# Varying a nanobody against a polymerase beta nucleotidyltransferase domain

The surface covered by this nanobody spanned helices, strands and loops, mixing hydrophobic side chains with charged and polar ones. It belonged to a polymerase beta nucleotidyltransferase domain-containing protein from Hyphomicrobiales.

Target sequence, possibly one domain of the protein: MASRVHSPALRGGLHIDPAVEMAAVRLAEATDAEAIVLFGSRARGDNDGASDWDLCVILPDNVEWGRFTPVTLWPLVSDLGIPIQVVPIRRSVFEEKKTGINNLSHDIARDGVVIHGRPDRTASP

Starting nanobody: QLQLVESGGGLVQAGGSMRLSCAASRNIDWYYVGWHRQAPGKQRELVAKIFQGNPFYADSVKGRFTISRDNTKNTVYLQMNSLKVEDTAVYYCAARRVGKSERYWGQGTQVTVSS

Structure prediction before any mutation:
């Protein structure tokens, strides 16, 4: 349940900027994220050229409260030259809220495309 | 339904400064809020936007313009320094809730930079 798959048609037509893939690797390394999920118009394919690249960082629940915020993660993506926005969410919070209405976790569960993921962290030292 | 009201535009000499304000009708914590501009005969272009204190700037304004927000007033500011004639345009405040496609727009405010 760490990842969500778009419909085959959307995945087959989805363009992901290499800078976004670089952002995902940096974020995953800095946060030990369980997943990096592209969401919003870029994931749905209804974007235009000025649209943001919205990335959700799904954090393990053992991360200290408040350690990662959009502001603290900004330096990892701010030099890539495209409008990338980053929203960290703890796994348990994401799972709790994804069934709600008019909230971010619901939108991510509906539209999101996993672009970097580590479903199992048991191999970590 | 988010409403946006711009203020602060007007006439300024090249090299001068001006501050635009955009007041939102409700809390904007989960909104990208920013400024676009449109010069006569040109397409509207992004100038700057901010999400929870994380700014993004078009290359043409980096180092000259600063976007900020007042967390207590639901208001976003654009401080424009070292203004050039080519900055002349109608400036529009825009907001979009993260994860959604719909953009809300203000009415626009004219900025005119004279040489």
């Amino acid at each position: 349940m760490a990842s969500r798959v778009h419909s085959p048609a959307l995945r087959g037509g989805l363009h992901i900027d290499p800078a976004v893939e670089m952002a995902a690797v940096r974020l995953a390394e800095a946060t030990d994220a369980e997943a990096i999920v592209l969401f919003g118009s870029r994931a749905r394919g209804d974007n235009d050229g000025a649209s943001d690249w919205d990335l959700c960082v799904i954090l393990p629940d053992n991360v200290e409260w408040g350690r990662f915020t959009p502001v603290t993660l900004w330096p990892l993506v701010s030099d890539l030259g495209i409008p990338i926005q980053v929203v960290p969410i703890r796994r348990s919070v994401f799972e709790e809220k994804k069934t709600g209405i008019n909230n971010l976790s619901h939108d991510i569960a509906r539209d999101g495309v996993v672009i970097h993921g580590r479903p199992d962290r048991t191999a970590s030292p | 339904q988010l409403q946006l009201v711009e203020s602060g535009g007007g006439l300024v000499q090249a090299g001068g400064s001006m501050r635009l304000s955009c007041a939102a009708s409700r809390n904007i914590d989960w909104y990208y809020v920013g400024w676009h501009r449109q010069a006569p005969g040109k397409q509207r272009e992004l100038v700057a936007k901010i999400f929870q204190g994380n700014p993004f700037y078009a290359d043409s304004v980096k180092g000259r313009f600063t976007i900020s927000r007042d967390n207590t007033k639901n208001t976003v500011y654009l401080q424009m320094n070292s203004l050039k004639v080519e900055d002349t345009a109608v400036y529009y405040c825009a907001a979009r809730r993260v994860g959604k496609s719909e953009r809300y727009w203000g009415q626009g405010t004219q900025v005119t930079v004279s040489s």

Every structure and ranking here came from computational prediction, with nothing measured in an experiment. Each candidate carried one substitution in the binder and was compared with the incumbent, the best design so far. Residues are numbered sequentially along each chain, without an antibody numbering scheme.

## p.Gly53Ala

The CDR2 substitution p.Gly53Ala ranked better than the start and became the incumbent. The starting nanobody could not be placed reliably on the target, whereas this candidate could. Ala53 only grazed target Val71, so direct contact explained little; alanine may have helped by restricting a backbone that glycine left flexible.

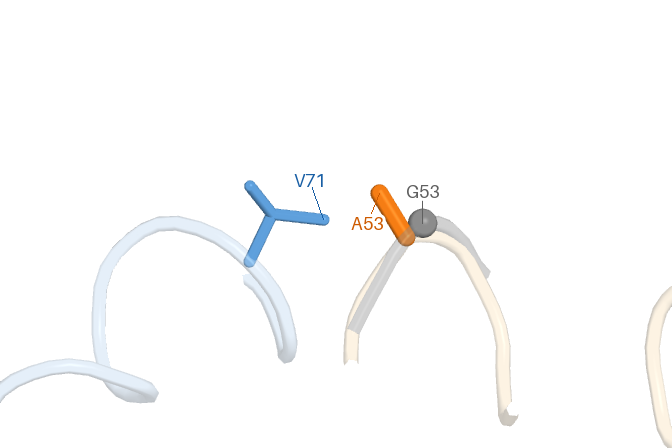
Binder p.Gly53Ala beside target Val71, with the old side chain gray, the new one orange and target residues blue. These views use one predicted model apiece and draw its polar contacts as dashes; a bond that most other predictions lack is treated as absent in the text.

## p.Asn54Ala

Next door, p.Asn54Ala ranked far worse. Asn54 had hydrogen-bonded to the backbone of target Pro70 and rested against target Trp74. With alanine, the binding mode became uncertain, suggesting that the asparagine amide helped to position CDR2.

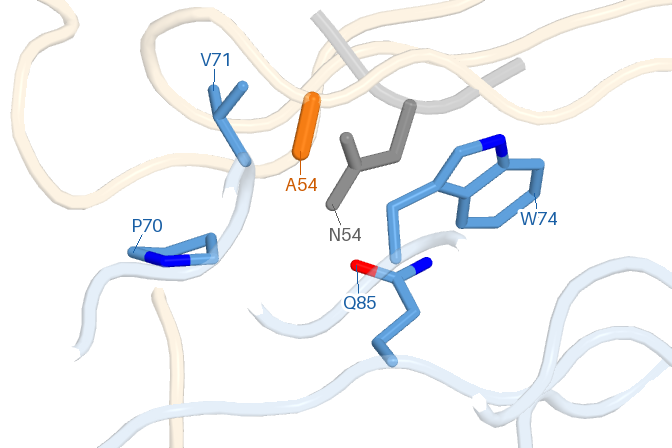
Binder p.Asn54Ala with target Pro70, Val71, Trp74 and Gln85.

## p.Pro55Phe

The candidate carrying p.Pro55Phe ranked far worse than the incumbent. Pro55 in CDR2 had lain against target Trp74, but phenylalanine gave no dependable complex. Proline's compact ring both suits an aromatic face and constrains the backbone, and either property may have mattered.

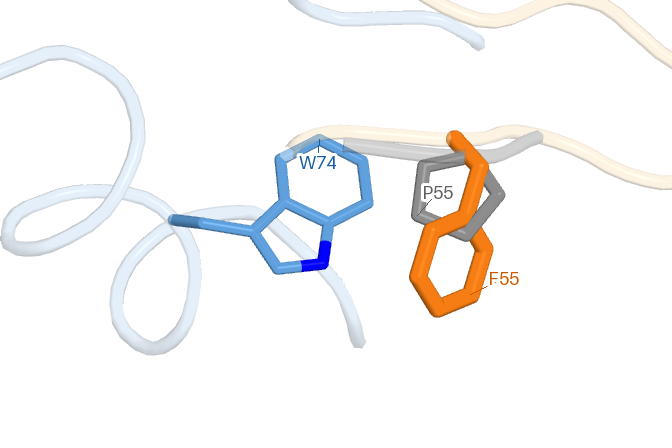
Binder p.Pro55Phe, laid onto the incumbent's pose, beside target Trp74.

## p.Phe56Asp

With p.Phe56Asp, also in CDR2, the design ranked worse. Phe56 had covered Ile82 and Pro83 in a target loop, while aspartate scarcely reached that proline. A short, charged side chain was probably a poor match for this hydrophobic patch.

Elsewhere, binder Lys49 lost its hydrogen bond to target Ala50 and its packing against target Asp52, and binder Phe51 left target Pro70. A new salt bridge from binder Arg97 to target Asp107 evidently did not compensate.

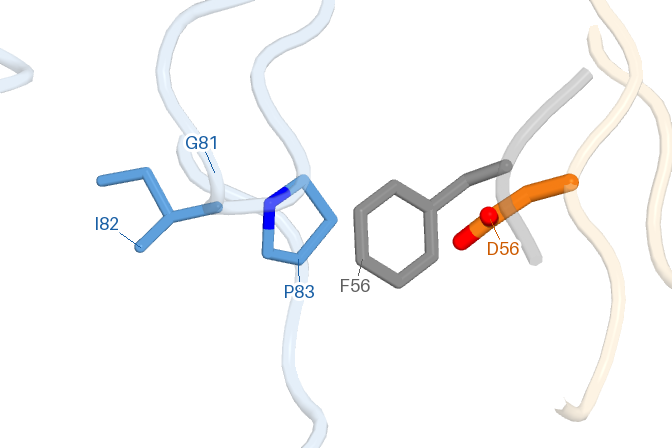
Binder p.Phe56Asp with target Gly81, Ile82 and Pro83.

## p.Ser101Leu

In CDR3, p.Ser101Leu ranked far worse. Ser101 had formed hydrogen bonds with target Arg44 and Asp46, and the leucine variant had no reliable placement. Trading a small hydroxyl-bearing side chain for a bulky hydrocarbon probably suited neither charged neighbor.

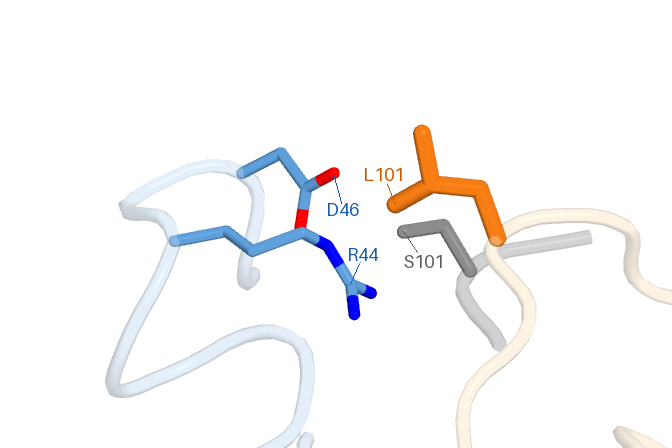
Binder p.Ser101Leu, overlaid on the incumbent's pose, with target Arg44 and Asp46.

## p.Gly99Tyr

Introducing p.Gly99Tyr into CDR3 produced a candidate that ranked far worse. The backbone of Gly99 had hydrogen-bonded to target Arg44; with tyrosine, no convincing complex emerged. The loop may have needed glycine's small size or conformational freedom.

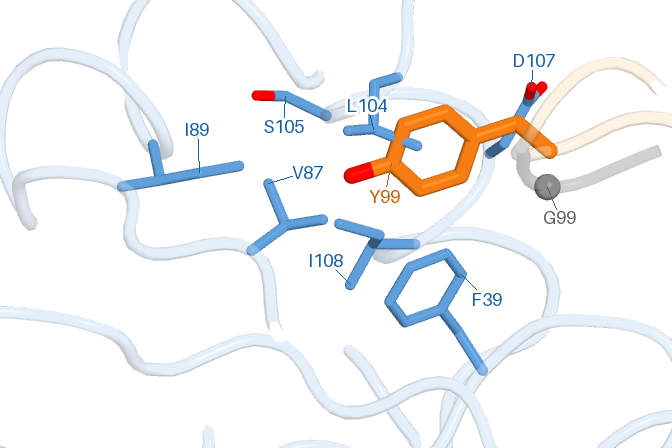
Binder p.Gly99Tyr, laid onto the incumbent's pose, near target Phe39, Leu104 and Asp107.

## p.Val98Ile

The substitution p.Val98Ile ranked better and joined Ala53 in the incumbent. In CDR3, Val98 had touched target Phe39 and Leu104, while isoleucine touched target Phe39 and Asp54. Binder Asn54 also gained hydrogen bonds to target Gln85. Isoleucine keeps valine's branching and adds a carbon, which may have filled this partly hydrophobic site more fully.

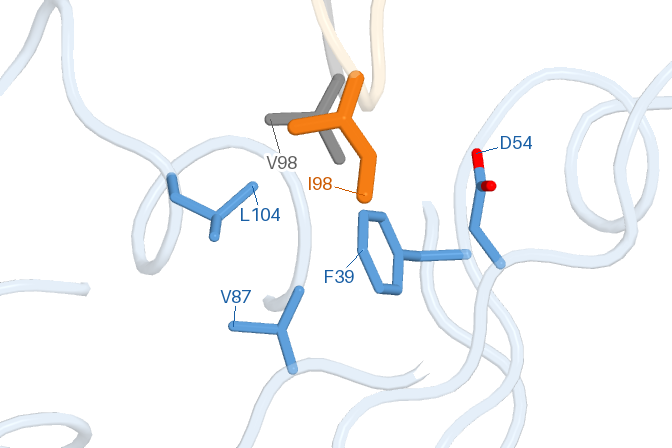
Binder p.Val98Ile among target Phe39, Asp54, Val87 and Leu104.

## p.Phe51Met

Back in CDR2, p.Phe51Met ranked far worse. The Phe51 ring had nestled against target Pro70, Gln85 and Val87, bridging a helix and a strand. Methionine left the nanobody's position unresolved, perhaps because a flexible chain, although hydrophobic, could not reproduce the ring's shape.

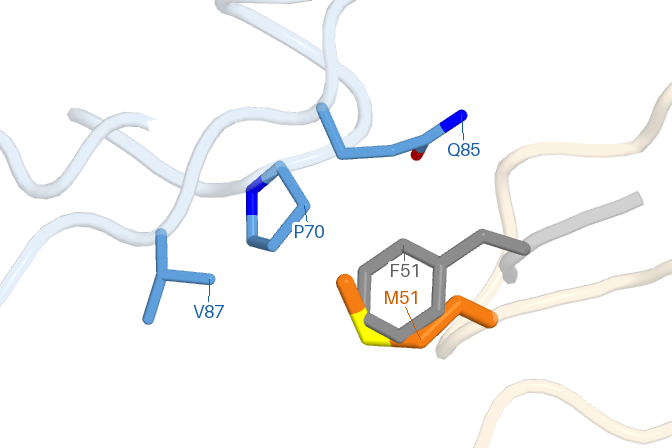
Binder p.Phe51Met with target Pro70, Gln85 and Val87.

## p.Lys49Asp

The charge reversal p.Lys49Asp ranked far worse. Lys49 in CDR2 had made a salt bridge with target Asp52 and a hydrogen bond to the backbone of target Ala50. The variant yielded no trustworthy arrangement, plausibly because aspartate brought negative charge toward an already acidic loop.

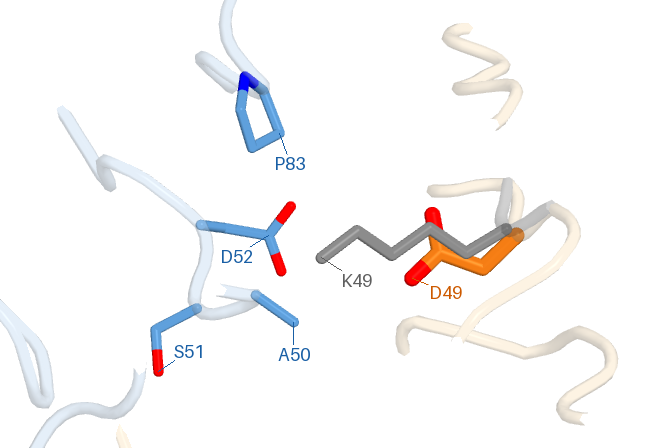
Binder p.Lys49Asp, superimposed on the incumbent's pose, with target Ala50, Ser51, Asp52 and Pro83.

## p.Asn54Met

With p.Asn54Met, the candidate ranked far worse. In this incumbent, Asn54 had hydrogen-bonded to the target's Pro70 backbone and Gln85 while leaning on its Trp74. Methionine, longer and lacking the amide, gave no well-defined complex, again suggesting a need for precise polar contact.

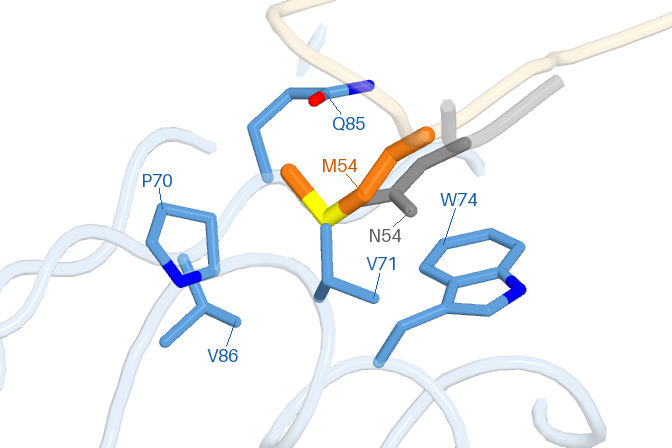
Binder p.Asn54Met near target Pro70, Trp74 and Gln85.

## p.Phe51Tyr

Adding a hydroxyl through p.Phe51Tyr made the design rank far worse. Phenylalanine's fit against target Pro70, Gln85 and Val87 gave way to an uncertain placement. An aromatic ring alone was apparently insufficient, and the site may have had no room or partner for the hydroxyl.

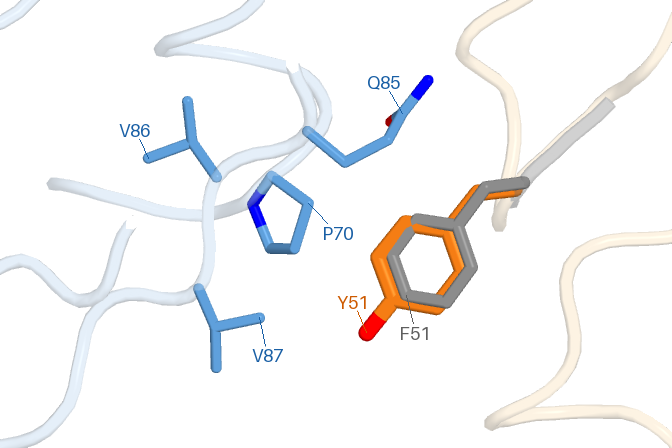
Binder p.Phe51Tyr with target Pro70, Gln85, Val86 and Val87.

## p.Tyr32Lys

In CDR1, p.Tyr32Lys ranked better and was carried forward with Ala53 and Ile98. Tyr32 had contacted target Asp52, Asp54 and Gln85, with a hydrogen bond to target Asp54. Lysine still lay against target Asp52 and formed salt bridges with both aspartates, so a positive charge probably complemented this acidic patch better than a neutral hydroxyl.

The surroundings shifted too. Binder Lys49 settled against target Pro83, and binder Ala53 against target Val71. Meanwhile, binder Asn54 lost its hydrogen bonds to target Gln85, and binder Arg96 its salt bridge with target Asp52.

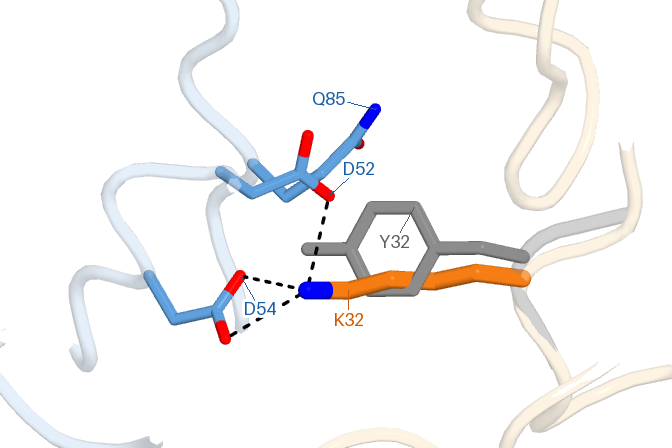
Binder p.Tyr32Lys with target Asp52, Asp54 and Gln85.

## p.Ile98Val

The reversion p.Ile98Val ranked worse. By now Ile98 reached target Phe39, Asp54 and Leu104, and valine lost the aspartate contact while keeping the others. This supported the idea that the extra carbon improved the fit, with or without binder Lys32.

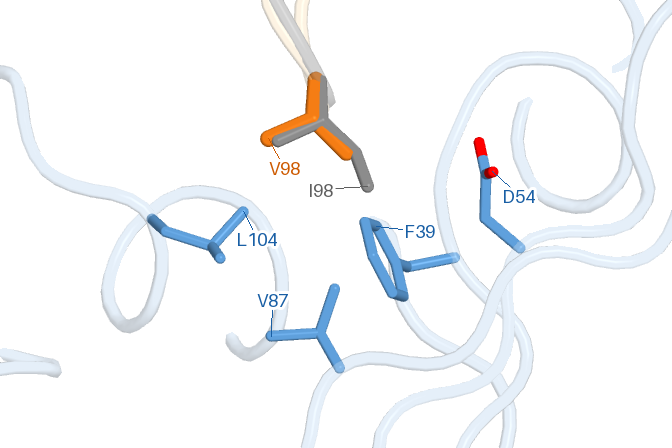
Binder p.Ile98Val among target Phe39, Asp54, Val87 and Leu104.

## p.Phe51Ile

The candidate with p.Phe51Ile ranked far worse. Where phenylalanine had spanned target Pro70, Gln85 and Val87, isoleucine produced no credible binding mode. Its shorter, branched side chain presumably could not stand in for a flat ring.

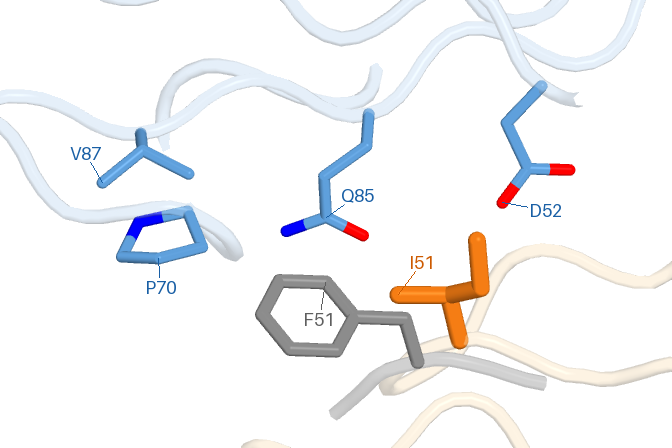
Binder p.Phe51Ile with target Asp52, Pro70, Gln85 and Val87.

## p.Trp30Phe

Shrinking a CDR1 aromatic through p.Trp30Phe gave a design that ranked worse. Trp30 had rested on target Val87, whereas phenylalanine made no consistent contact with the target. The larger indole probably supplied the reach needed to meet that strand.

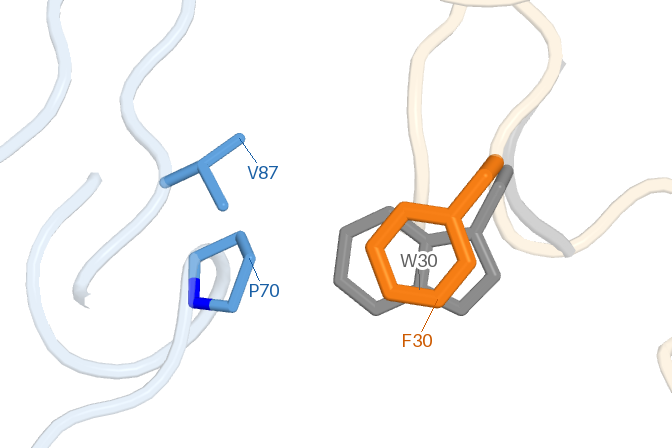
Binder p.Trp30Phe near target Pro70 and Val87.

## p.Asn54Ala in a new background

Repeated with binder Lys32 and Ile98 in place, p.Asn54Ala ranked worse. Alanine stayed against target Trp74 but lost the hydrogen bond to the target's Pro70 backbone, and binder Lys49 parted from target Pro83. This time the modelled complex held together, perhaps because the intervening substitutions cushioned the loss.

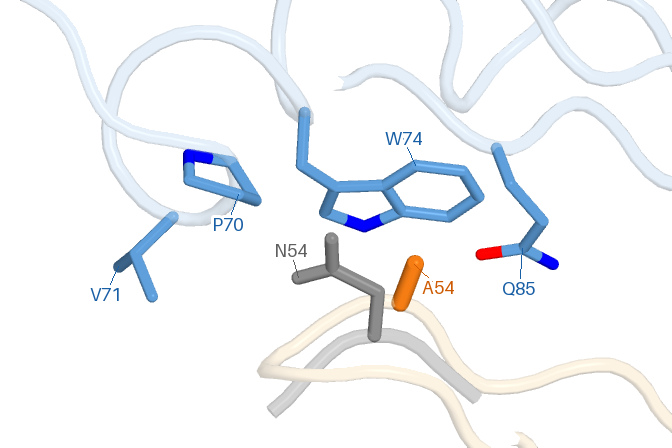
Binder p.Asn54Ala beside target Pro70, Val71, Trp74 and Gln85.

## p.Gly99Gln

Against the incumbent, p.Gly99Gln ranked worse. Glutamine preserved glycine's backbone hydrogen bond to target Arg44, added packing against target Phe39, Leu104 and Asp107, and hydrogen-bonded to that aspartate. Binder Lys49 lost contact with target Pro83, but the contacts overall did not explain the decline. As with tyrosine here, a side chain may have strained the loop.

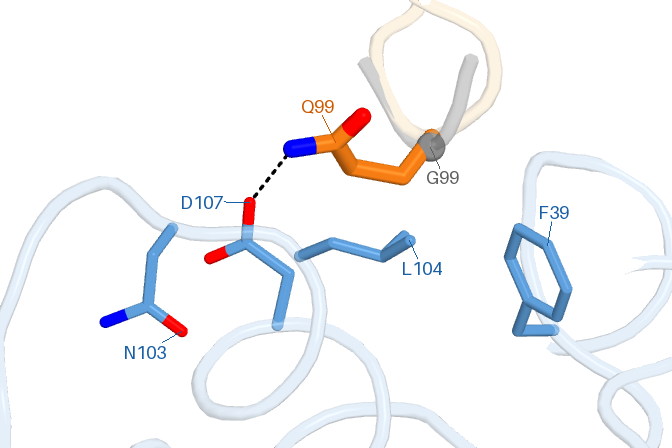
Binder p.Gly99Gln with target Phe39, Asn103, Leu104 and Asp107.

## p.Phe51Leu

The p.Phe51Leu candidate ranked far worse. Leucine kept phenylalanine's contact with target Gln85 but exchanged target Pro70 and Val87 for target Pro83. Binder Asn54 also lost its hydrogen bond to the target's Pro70 backbone.

New contacts appeared, with binder Trp30 against target Leu104 and binder Gln52 hydrogen-bonded to target Gln85. They apparently could not replace the fit of the phenyl ring.

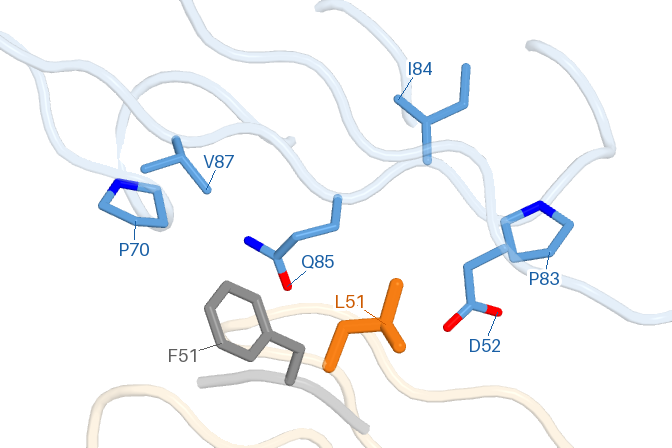
Binder p.Phe51Leu near target Pro70, Pro83, Gln85 and Val87.

## p.Asn54Ser

With p.Asn54Ser, the design ranked worse. Serine retained contact with target Trp74 but missed the hydrogen bond to the target's Pro70 backbone. Binder Lys49, Phe51 and Phe56 also lost their packing against target Pro83, Pro70 and Ile82, respectively. Polarity alone seemed inadequate without the reach and geometry of asparagine's amide.

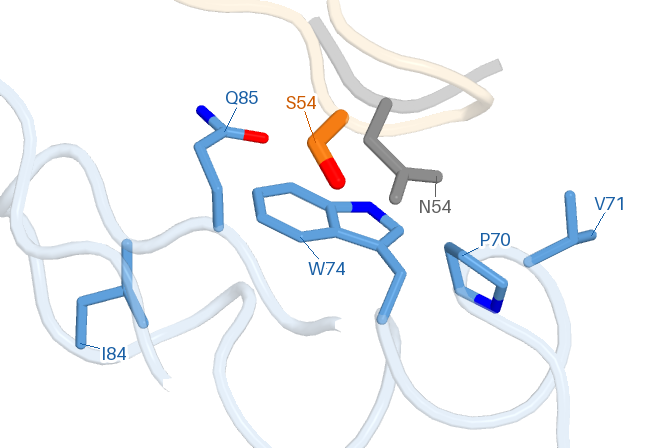
Binder p.Asn54Ser near target Pro70, Trp74 and Gln85.

## The resulting design

The best design overall was p.Tyr32Lys + p.Gly53Ala + p.Val98Ile. It ranked far better than the start, and its interface was predicted with confidence.

Final nanobody: QLQLVESGGGLVQAGGSMRLSCAASRNIDWYKVGWHRQAPGKQRELVAKIFQANPFYADSVKGRFTISRDNTKNTVYLQMNSLKVEDTAVYYCAARRIGKSERYWGQGTQVTVSS

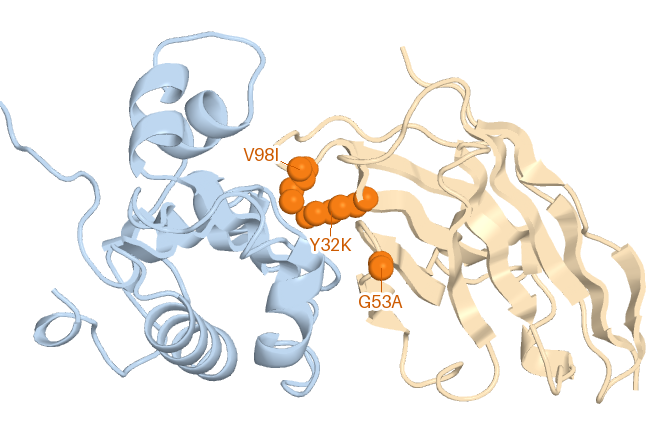
The whole complex, with the target pale blue, the binder pale orange and the side chains of p.Tyr32Lys + p.Gly53Ala + p.Val98Ile as orange spheres.

## What this target wanted from a binder

The predictions favored positive charge facing target Asp52 and Asp54, supplied by binder Lys32 and Lys49. They also favored closely fitted hydrophobic side chains: Phe51 across target Pro70, Gln85 and Val87, Trp30 on target Val87, Phe56 over target Ile82 and Pro83, and Ile98 against target Phe39 and Leu104. Binder position 51 was especially selective, since methionine, tyrosine, isoleucine and leucine all ranked far worse.

Smaller binder residues completed the preferred surface. In CDR2 these were Ala53, Asn54 with its amide at the target's Pro70 backbone, and Pro55 against target Trp74. In CDR3 they were Gly99 and Ser101, both hydrogen-bonded to target Arg44.

On the binder, the predictions disfavored aspartate at positions 49 and 56, bulkier replacements at 55, 99 and 101, and smaller ones at 30 and 98. Matching charge and shape appeared to count for more than simply adding contacts.